Researcher: The target is a bacterial HD domain-containing protein: MERVQRILNHPQFKKYMELNSQAEKDREFCRHDIQHSLDVARVAYIIALENKYDLDKEIIYITALLHDIAKWKQYSQKVDHAAEGSVLASEILVDLNLNKGDTEMILDAIAKHRKKEGHSTSLSKVLYAGDKSCRQCVSCTMIEECNWFINGSTPVLNY
The starting nanobody, numbered sequentially, is: QVQLQESGGGLVQAGGSLRLSCAASGGTISDYAMGWFRQAPGKEREFVAASSRSGGTTYYADSVRGRFTISRDNAKNTVYLEMNSLKPEDTAVYYCAAVRPYGAPLDDPESFNFWGQGTQVTVSS

Here is the predicted structure of the unmutated complex.
Amino acid sequence: MERVQRILNHPQFKKYMELNSQAEKDREFCRHDIQHSLDVARVAYIIALENKYDLDKEIIYITALLHDIAKWKQYSQKVDHAAEGSVLASEILVDLNLNKGDTEMILDAIAKHRKKEGHSTSLSKVLYAGDKSCRQCVSCTMIEECNWFINGSTPVLNY
Amino acid sequence: QVQLQESGGGLVQAGGSLRLSCAASGGTISDYAMGWFRQAPGKEREFVAASSRSGGTTYYADSVRGRFTISRDNAKNTVYLEMNSLKPEDTAVYYCAAVRPYGAPLDDPESFNFWGQGTQVTVSS
């Protein structure tokens, strides 16, 4: 996965991920770091394989790595990090020599990754599902204060 | 519109090998995800193998995993199914199929828009 490595070494990617880290340094809930993005990539890829989708591993990993790069802006400027993330991701994608169709599909999936519905592509579906299913809630110390479990539900391991 | 023509079918003894070819015309296989399906008499058409349009991901039915290999030759605009350790249960008409929209579920025959006419494979005991 050569393009994945180019993202990991990309100066703008490193900058945005460092800005996320600084914005979340005191966060007690789930953080939006590189480990989260890699967990999303792995779960999204498992889901794609289970459904036998025509999706390339590299495309899934590119999408997952870029999906949260604007989180720092959401804290500082109260913007939706999914929509803003698509804008910032476009700056990085131009350096990857992707065709226009792949670029548009990646940007669409990033822009929609916080929405439960409206996913028109399998990439958008697996990114959303991976993002929701990759968290290690079964061992989380913040379950009692988490919005996902306020009504007494318990975490279930699906991936 | 892409057109698909299978070849390479025939009669083979159990344990033998066969290679099917699917030649494409009127379109370039690198624009399509490609699949192989088969239909035995009295049964529904079933998934065998598929290749993503890049060739980076391949899928196999459990009954053929480890025995069959799908591959592409973009220069010849052809997709192959290499079948080893053939069993009488592999006897069927084999169909090549193609789909253009990215991200389709490739084990579902309803995903595919373009089909070949099929080639018969018969595996004798």

Modeller: All structures and binding effects here are computed predictions, not measurements.

Researcher: Is binding impaired by S54R+Y102K?

Modeller: Yes, severely, in the prediction. Originally, Ser54 in the binder's CDR2 hydrogen-bonds to target Asp56, while Tyr102 in CDR3 packs against target Asp54, Leu55 and Met105 and bonds to Asp56's backbone. The variant has no reliable pose, so either edit could be responsible.

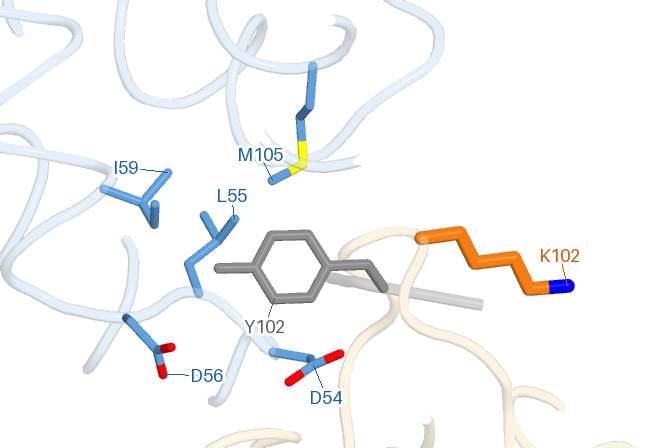
Y102K near target Asp54, Leu55 and Met105, with the old side chain gray, the new orange and target residues blue. The close-ups each come from a single predicted structure, whose polar contacts are dashed; some don't hold up in repeat predictions, and the text doesn't count them.

Researcher: What happens to binding with S54N+P101L?

Modeller: It is predicted to go down. Binder Asn54 keeps the hydrogen bond to target Asp56, and CDR3's Leu101 only grazes target Asp54, as proline did. These contacts don't explain the loss.

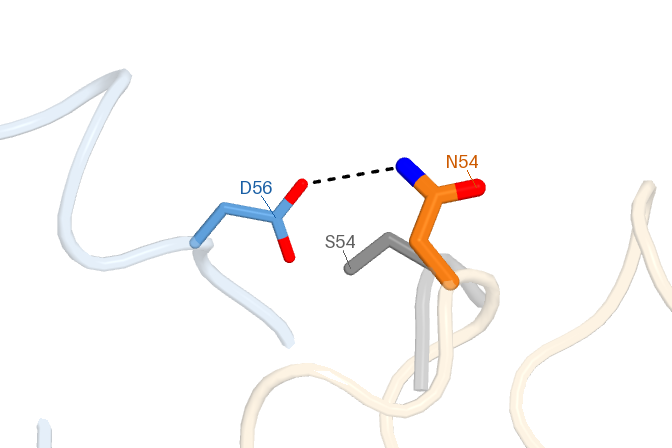
S54N beside target Asp56.

Researcher: How would a binder carrying Y102G+L106I fare?

Modeller: Likely far worse than the starting design, with no dependable pose predicted. Binder Leu106, in CDR3, packs on target Asp54 and makes a backbone hydrogen bond with target Lys52. Isoleucine branches closer to the backbone and might disturb that, while glycine removes Tyr102's ring and may loosen the loop.

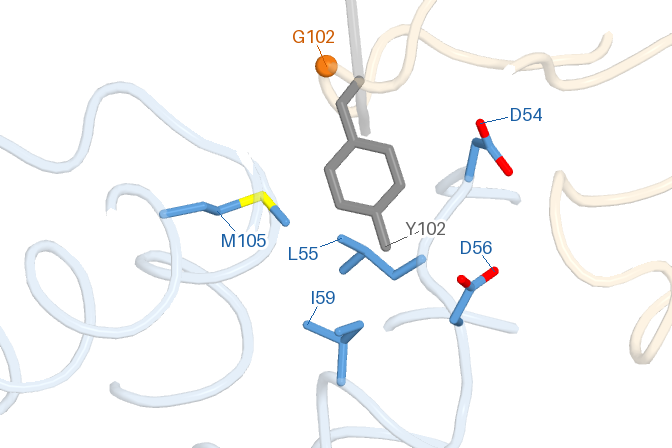
Y102G near target Asp54, Leu55 and Met105.

Researcher: If I introduce A104K+P105I in CDR3, does binding go down?

Modeller: Yes, it is predicted to drop. Binder Lys104 retains alanine's backbone bond with target Asp54, and Ile105 rests on target Tyr53 as proline did. With the contacts unchanged, lost proline rigidity is one possible cause.

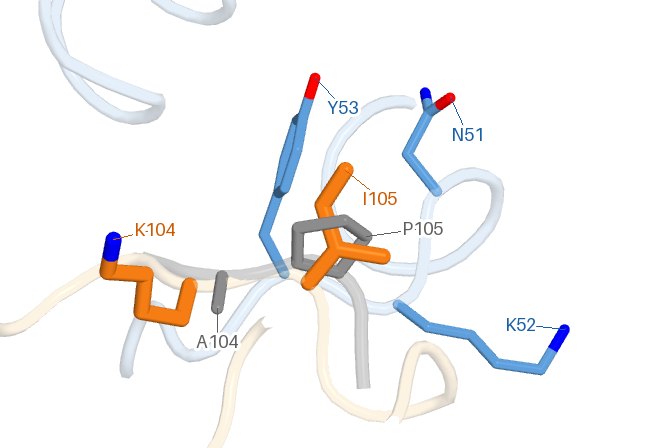
A104K+P105I near target Asn51, Lys52 and Tyr53.

Researcher: Will G56H+A104M+N113S let the binder engage more strongly?

Modeller: Yes, the prediction is stronger, making this the best design so far. In the binder, CDR2's His56 brushes target Asp56 where glycine had no steady contact, Met104 keeps the backbone bond with target Asp54, and CDR3 position 113 stays clear of the target. Nothing there clearly explains the gain.

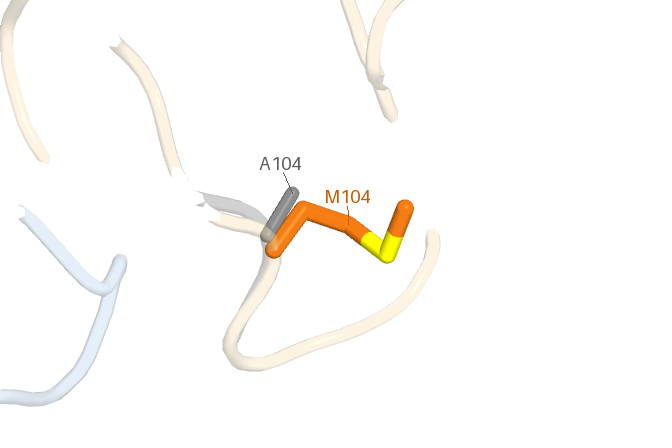
A104M, with no target residue close enough to draw.

Researcher: On that design, is binding impaired by T28S+S52T?

Modeller: Not at all; predicted binding is enhanced, and both edits carry forward. Binder Ser52, in CDR2, only skims target Asp54 and Asp56 in the preceding design, whereas Thr52 packs against Asp54. Its extra methyl may improve the fit, though T28S in CDR1, without steady contact before or after, could contribute indirectly.

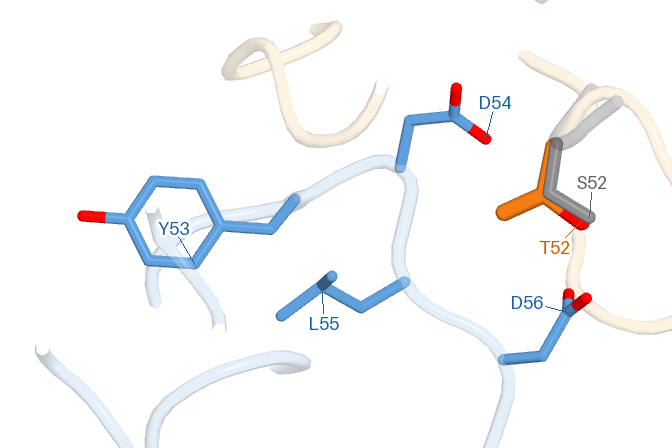
S52T near target Asp54 and Asp56.

Researcher: What happens with Y59R+D107Y?

Modeller: Predicted binding falls sharply, and no trustworthy pose emerges. Binder Tyr59, in CDR2, lies against target Leu49, Lys52 and Tyr53 and hydrogen-bonds to Tyr53's backbone. CDR3's Asp107 forms a salt bridge with that lysine. The edits put positive charge near it and remove negative charge, plausibly a poor match.

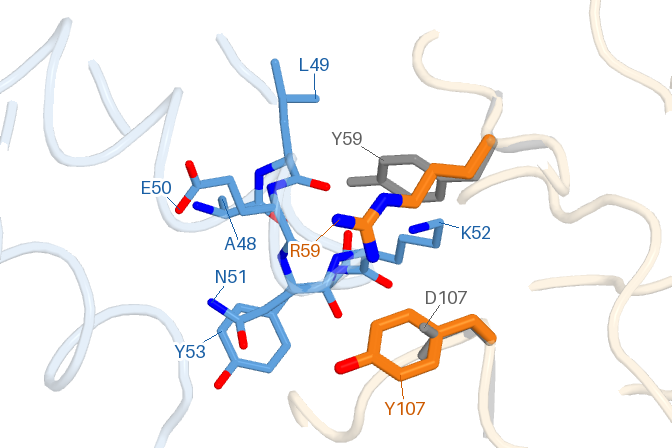
Y59R+D107Y laid onto the earlier design's pose, near target Leu49, Lys52 and Tyr53.

Researcher: How would S54Y+G103T+L106V compare with the best design so far?

Modeller: Likely far worse, as modelled. Binder Tyr54 reaches target Asp56, Ile59 and Asp102, and Val106 keeps leucine's backbone bond. But CDR3's Thr103 loses glycine's backbone bonds to target Asp54 and Ser122. Binder Arg53 also switches its salt bridge from target Asp54 to Asp102, and binder Tyr102 loses contacts. The new interactions apparently cannot compensate for the weakened hold around target Asp54.

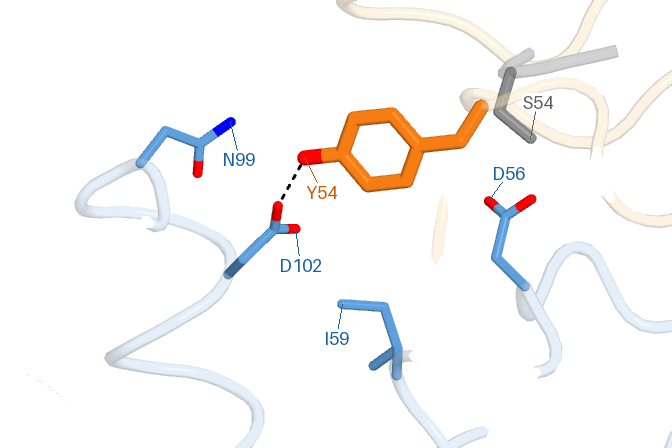
S54Y near target Asp56, Ile59 and Asp102.

Researcher: If I introduce L106F+D107Y, does binding go down?

Modeller: Yes, steeply in the prediction, with no convincing pose. Two aromatic rings may crowd the spot where binder Leu106 meets target Lys52 and Asp54, and tyrosine cannot reproduce Asp107's salt bridge.

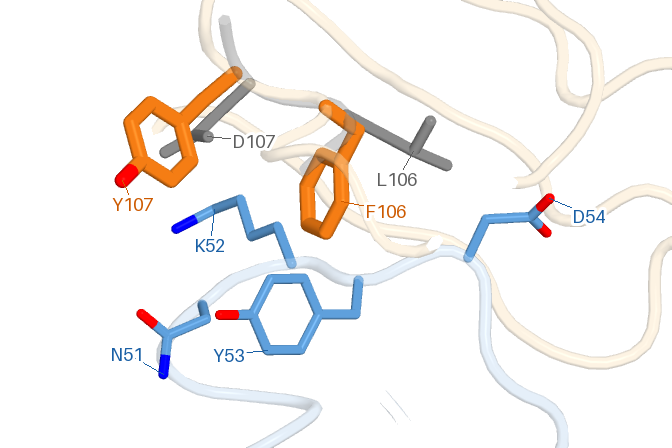
L106F+D107Y laid onto the earlier design's pose, near target Lys52 and Asp54.

Researcher: Will S54Y+G103K+P105D make it engage more strongly?

Modeller: No, much less strongly is the prediction, and the pose is unresolved. The binder gives up Ser54's small hydroxyl group, Gly103's backbone freedom and Pro105's ring against target Tyr53. Aspartate seems a poor substitute for that nonpolar packing, but its effect isn't isolated.

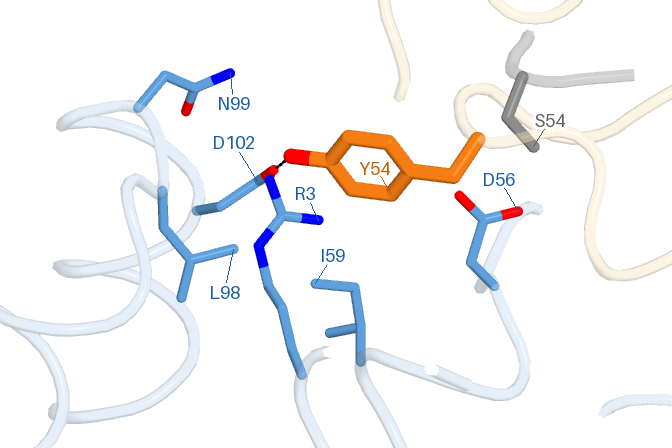
S54Y near target Arg3, Asp56 and Asp102.

Researcher: Is binding impaired by T57S+G103E+D107N?

Modeller: Yes, heavily, by prediction, leaving no reliable pose. Binder Thr57, in CDR2, only brushes target Tyr45, Leu49 and Leu55. The likelier causes are glutamate at 103, adding bulk and like charge beside target Asp54, and asparagine at 107, removing the charge paired with target Lys52.

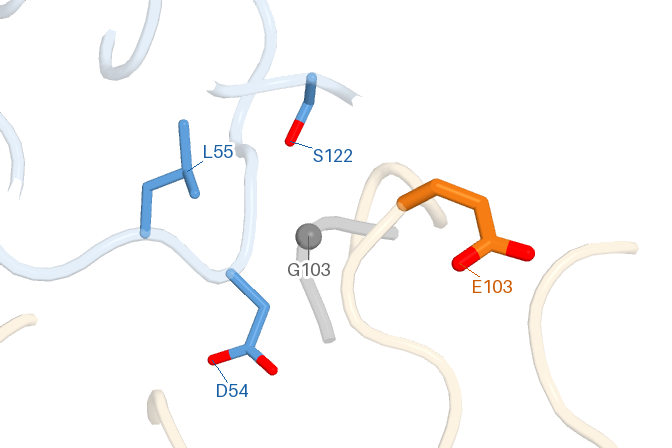
G103E laid onto the earlier design's pose, near target Asp54, Leu55 and Ser122.

Researcher: What happens to binding with R53A+P101K+Y102R?

Modeller: It is predicted to go up, so this becomes the best design so far. Binder Ala53, in CDR2, loses arginine's salt bridge to target Asp54 but keeps the backbone bond. Lys101 grazes Asp54 as proline did, and Arg102 also just grazes it, giving up tyrosine's packing and hydrogen bond. The contacts don't explain the gain, though extra positive charge in CDR3 might suit this acidic patch. Neither the old salt bridge nor the tyrosine appears essential.

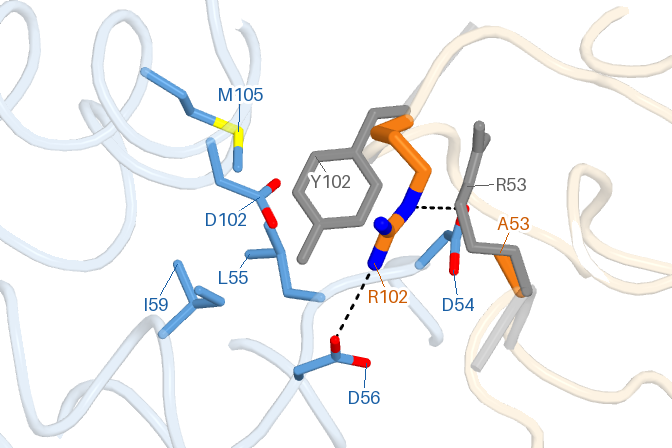
R53A+Y102R near target Asp54, Asp56 and Asp102.

Researcher: How would that design fare with P105L+D107L?

Modeller: Far worse, according to the prediction, with no credible pose. Binder Pro105 packs on target Tyr53, and Asp107 now rests against target Lys52 without a salt bridge. Leucines could pack too, but lack the rigidity and polarity that may hold this loop in shape.

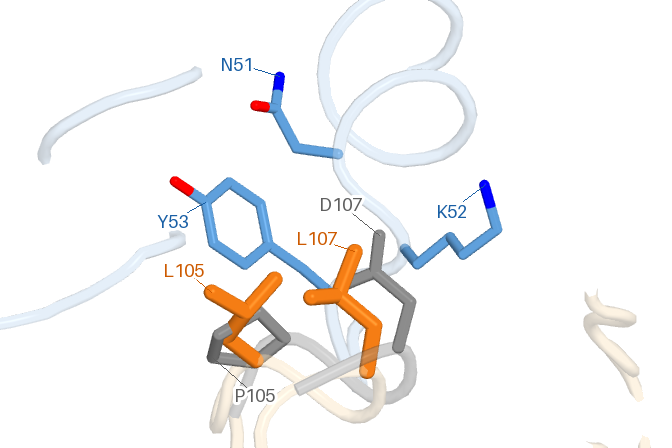
P105L+D107L near target Lys52 and Tyr53.

Researcher: If I introduce S54R+G103Y, does binding go down?

Modeller: Yes, predicted binding drops greatly. Binder Arg54 trades serine's hydrogen bond to target Asp56 for packing and a salt bridge to target Asp102, but approaches the like-charged target Arg3. Binder Tyr103 still bonds to target Asp54 and Ser122 and adds contacts with Leu55, Met105 and Asp102, while CDR1's Ala33 loses its packing on Asp54. Repulsion or a shifted fit may outweigh the additions.

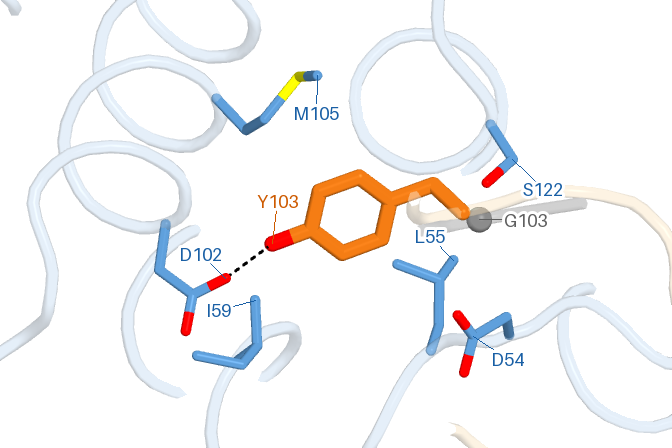
G103Y near target Asp54, Leu55, Met105 and Ser122.

Researcher: Will Y59L+L106G let the binder engage more strongly?

Modeller: No, it is expected to engage far less strongly, and its pose is uncertain. Leucine cannot make binder Tyr59's hydrogen bond to target Tyr53, and glycine removes Leu106's packing on target Asp54. Both probably loosen the grip on the same target loop.

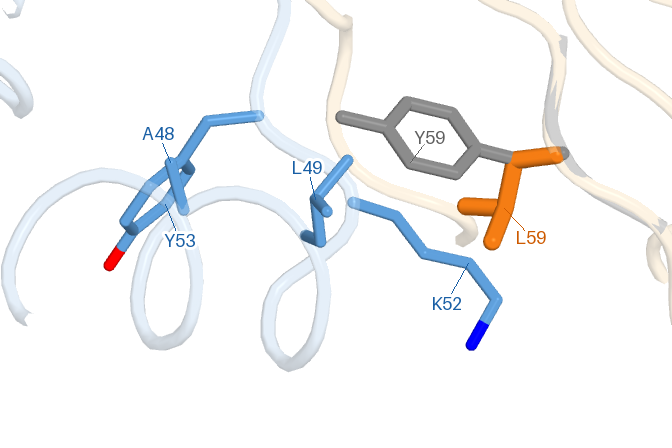
Y59L laid onto the earlier design's pose, near target Leu49, Lys52 and Tyr53.

Researcher: Is binding impaired by S54G+R102Y+P105W?

Modeller: Yes, badly in the prediction, with no dependable pose. Binder position 102 regains a tyrosine that earlier designs accommodated, so suspicion falls on losing Ser54's bond to target Asp56 and placing bulky tryptophan against target Tyr53.

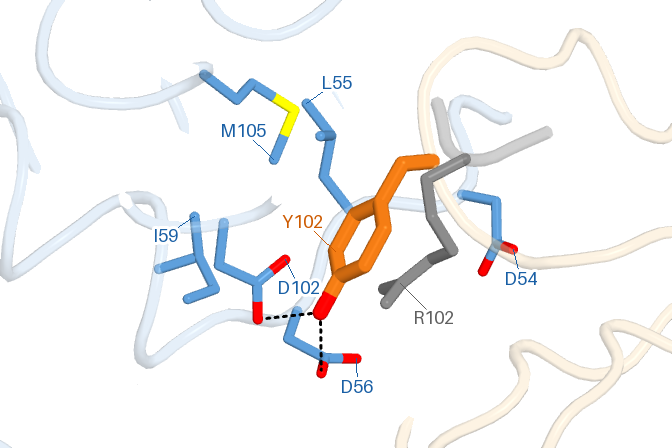
R102Y near target Asp54, Leu55 and Met105.

Researcher: Which design is best overall?

Modeller: The one carrying T28S+S52T+R53A+G56H+P101K+Y102R+A104M+N113S. It has a confidently modelled interface and is predicted to bind far better than the start: QVQLQESGGGLVQAGGSLRLSCAASGGSISDYAMGWFRQAPGKEREFVAASTASGHTTYYADSVRGRFTISRDNAKNTVYLEMNSLKPEDTAVYYCAAVRKRGMPLDDPESFSFWGQGTQVTVSS

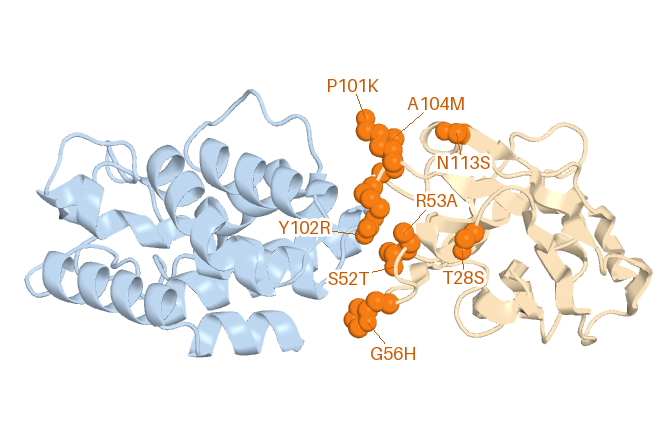
The final complex, target pale blue and binder pale orange, with side chains that differ from the start as orange spheres.

Researcher: What does this target want from a binder?

Modeller: The predictions favor gripping the target's Lys52 to Asp56 loop, largely through backbone hydrogen bonds. Binder residues 53, 103 and 104 bond to target Asp54, residue 103 also to Ser122, and residue 106 to Lys52. Around them, binder Ala33, Thr52 and Leu106 pack on Asp54, and framework Phe47 on Lys52.

On the binder, they favor a small hydrogen-bonding serine at 54, tyrosine's ring and hydroxyl at 59, glycine at 103, rigid proline at 105, leucine at 106 and aspartate at 107. Every variant altering one of these fared worse, though always with several edits at once. Positions 53, 101, 102 and 104 allow more variety, depending on accompanying edits. The predictions argue against bulk at 54 or 103, even when it adds contacts, and against reshaping the binder's 105 to 107 stretch.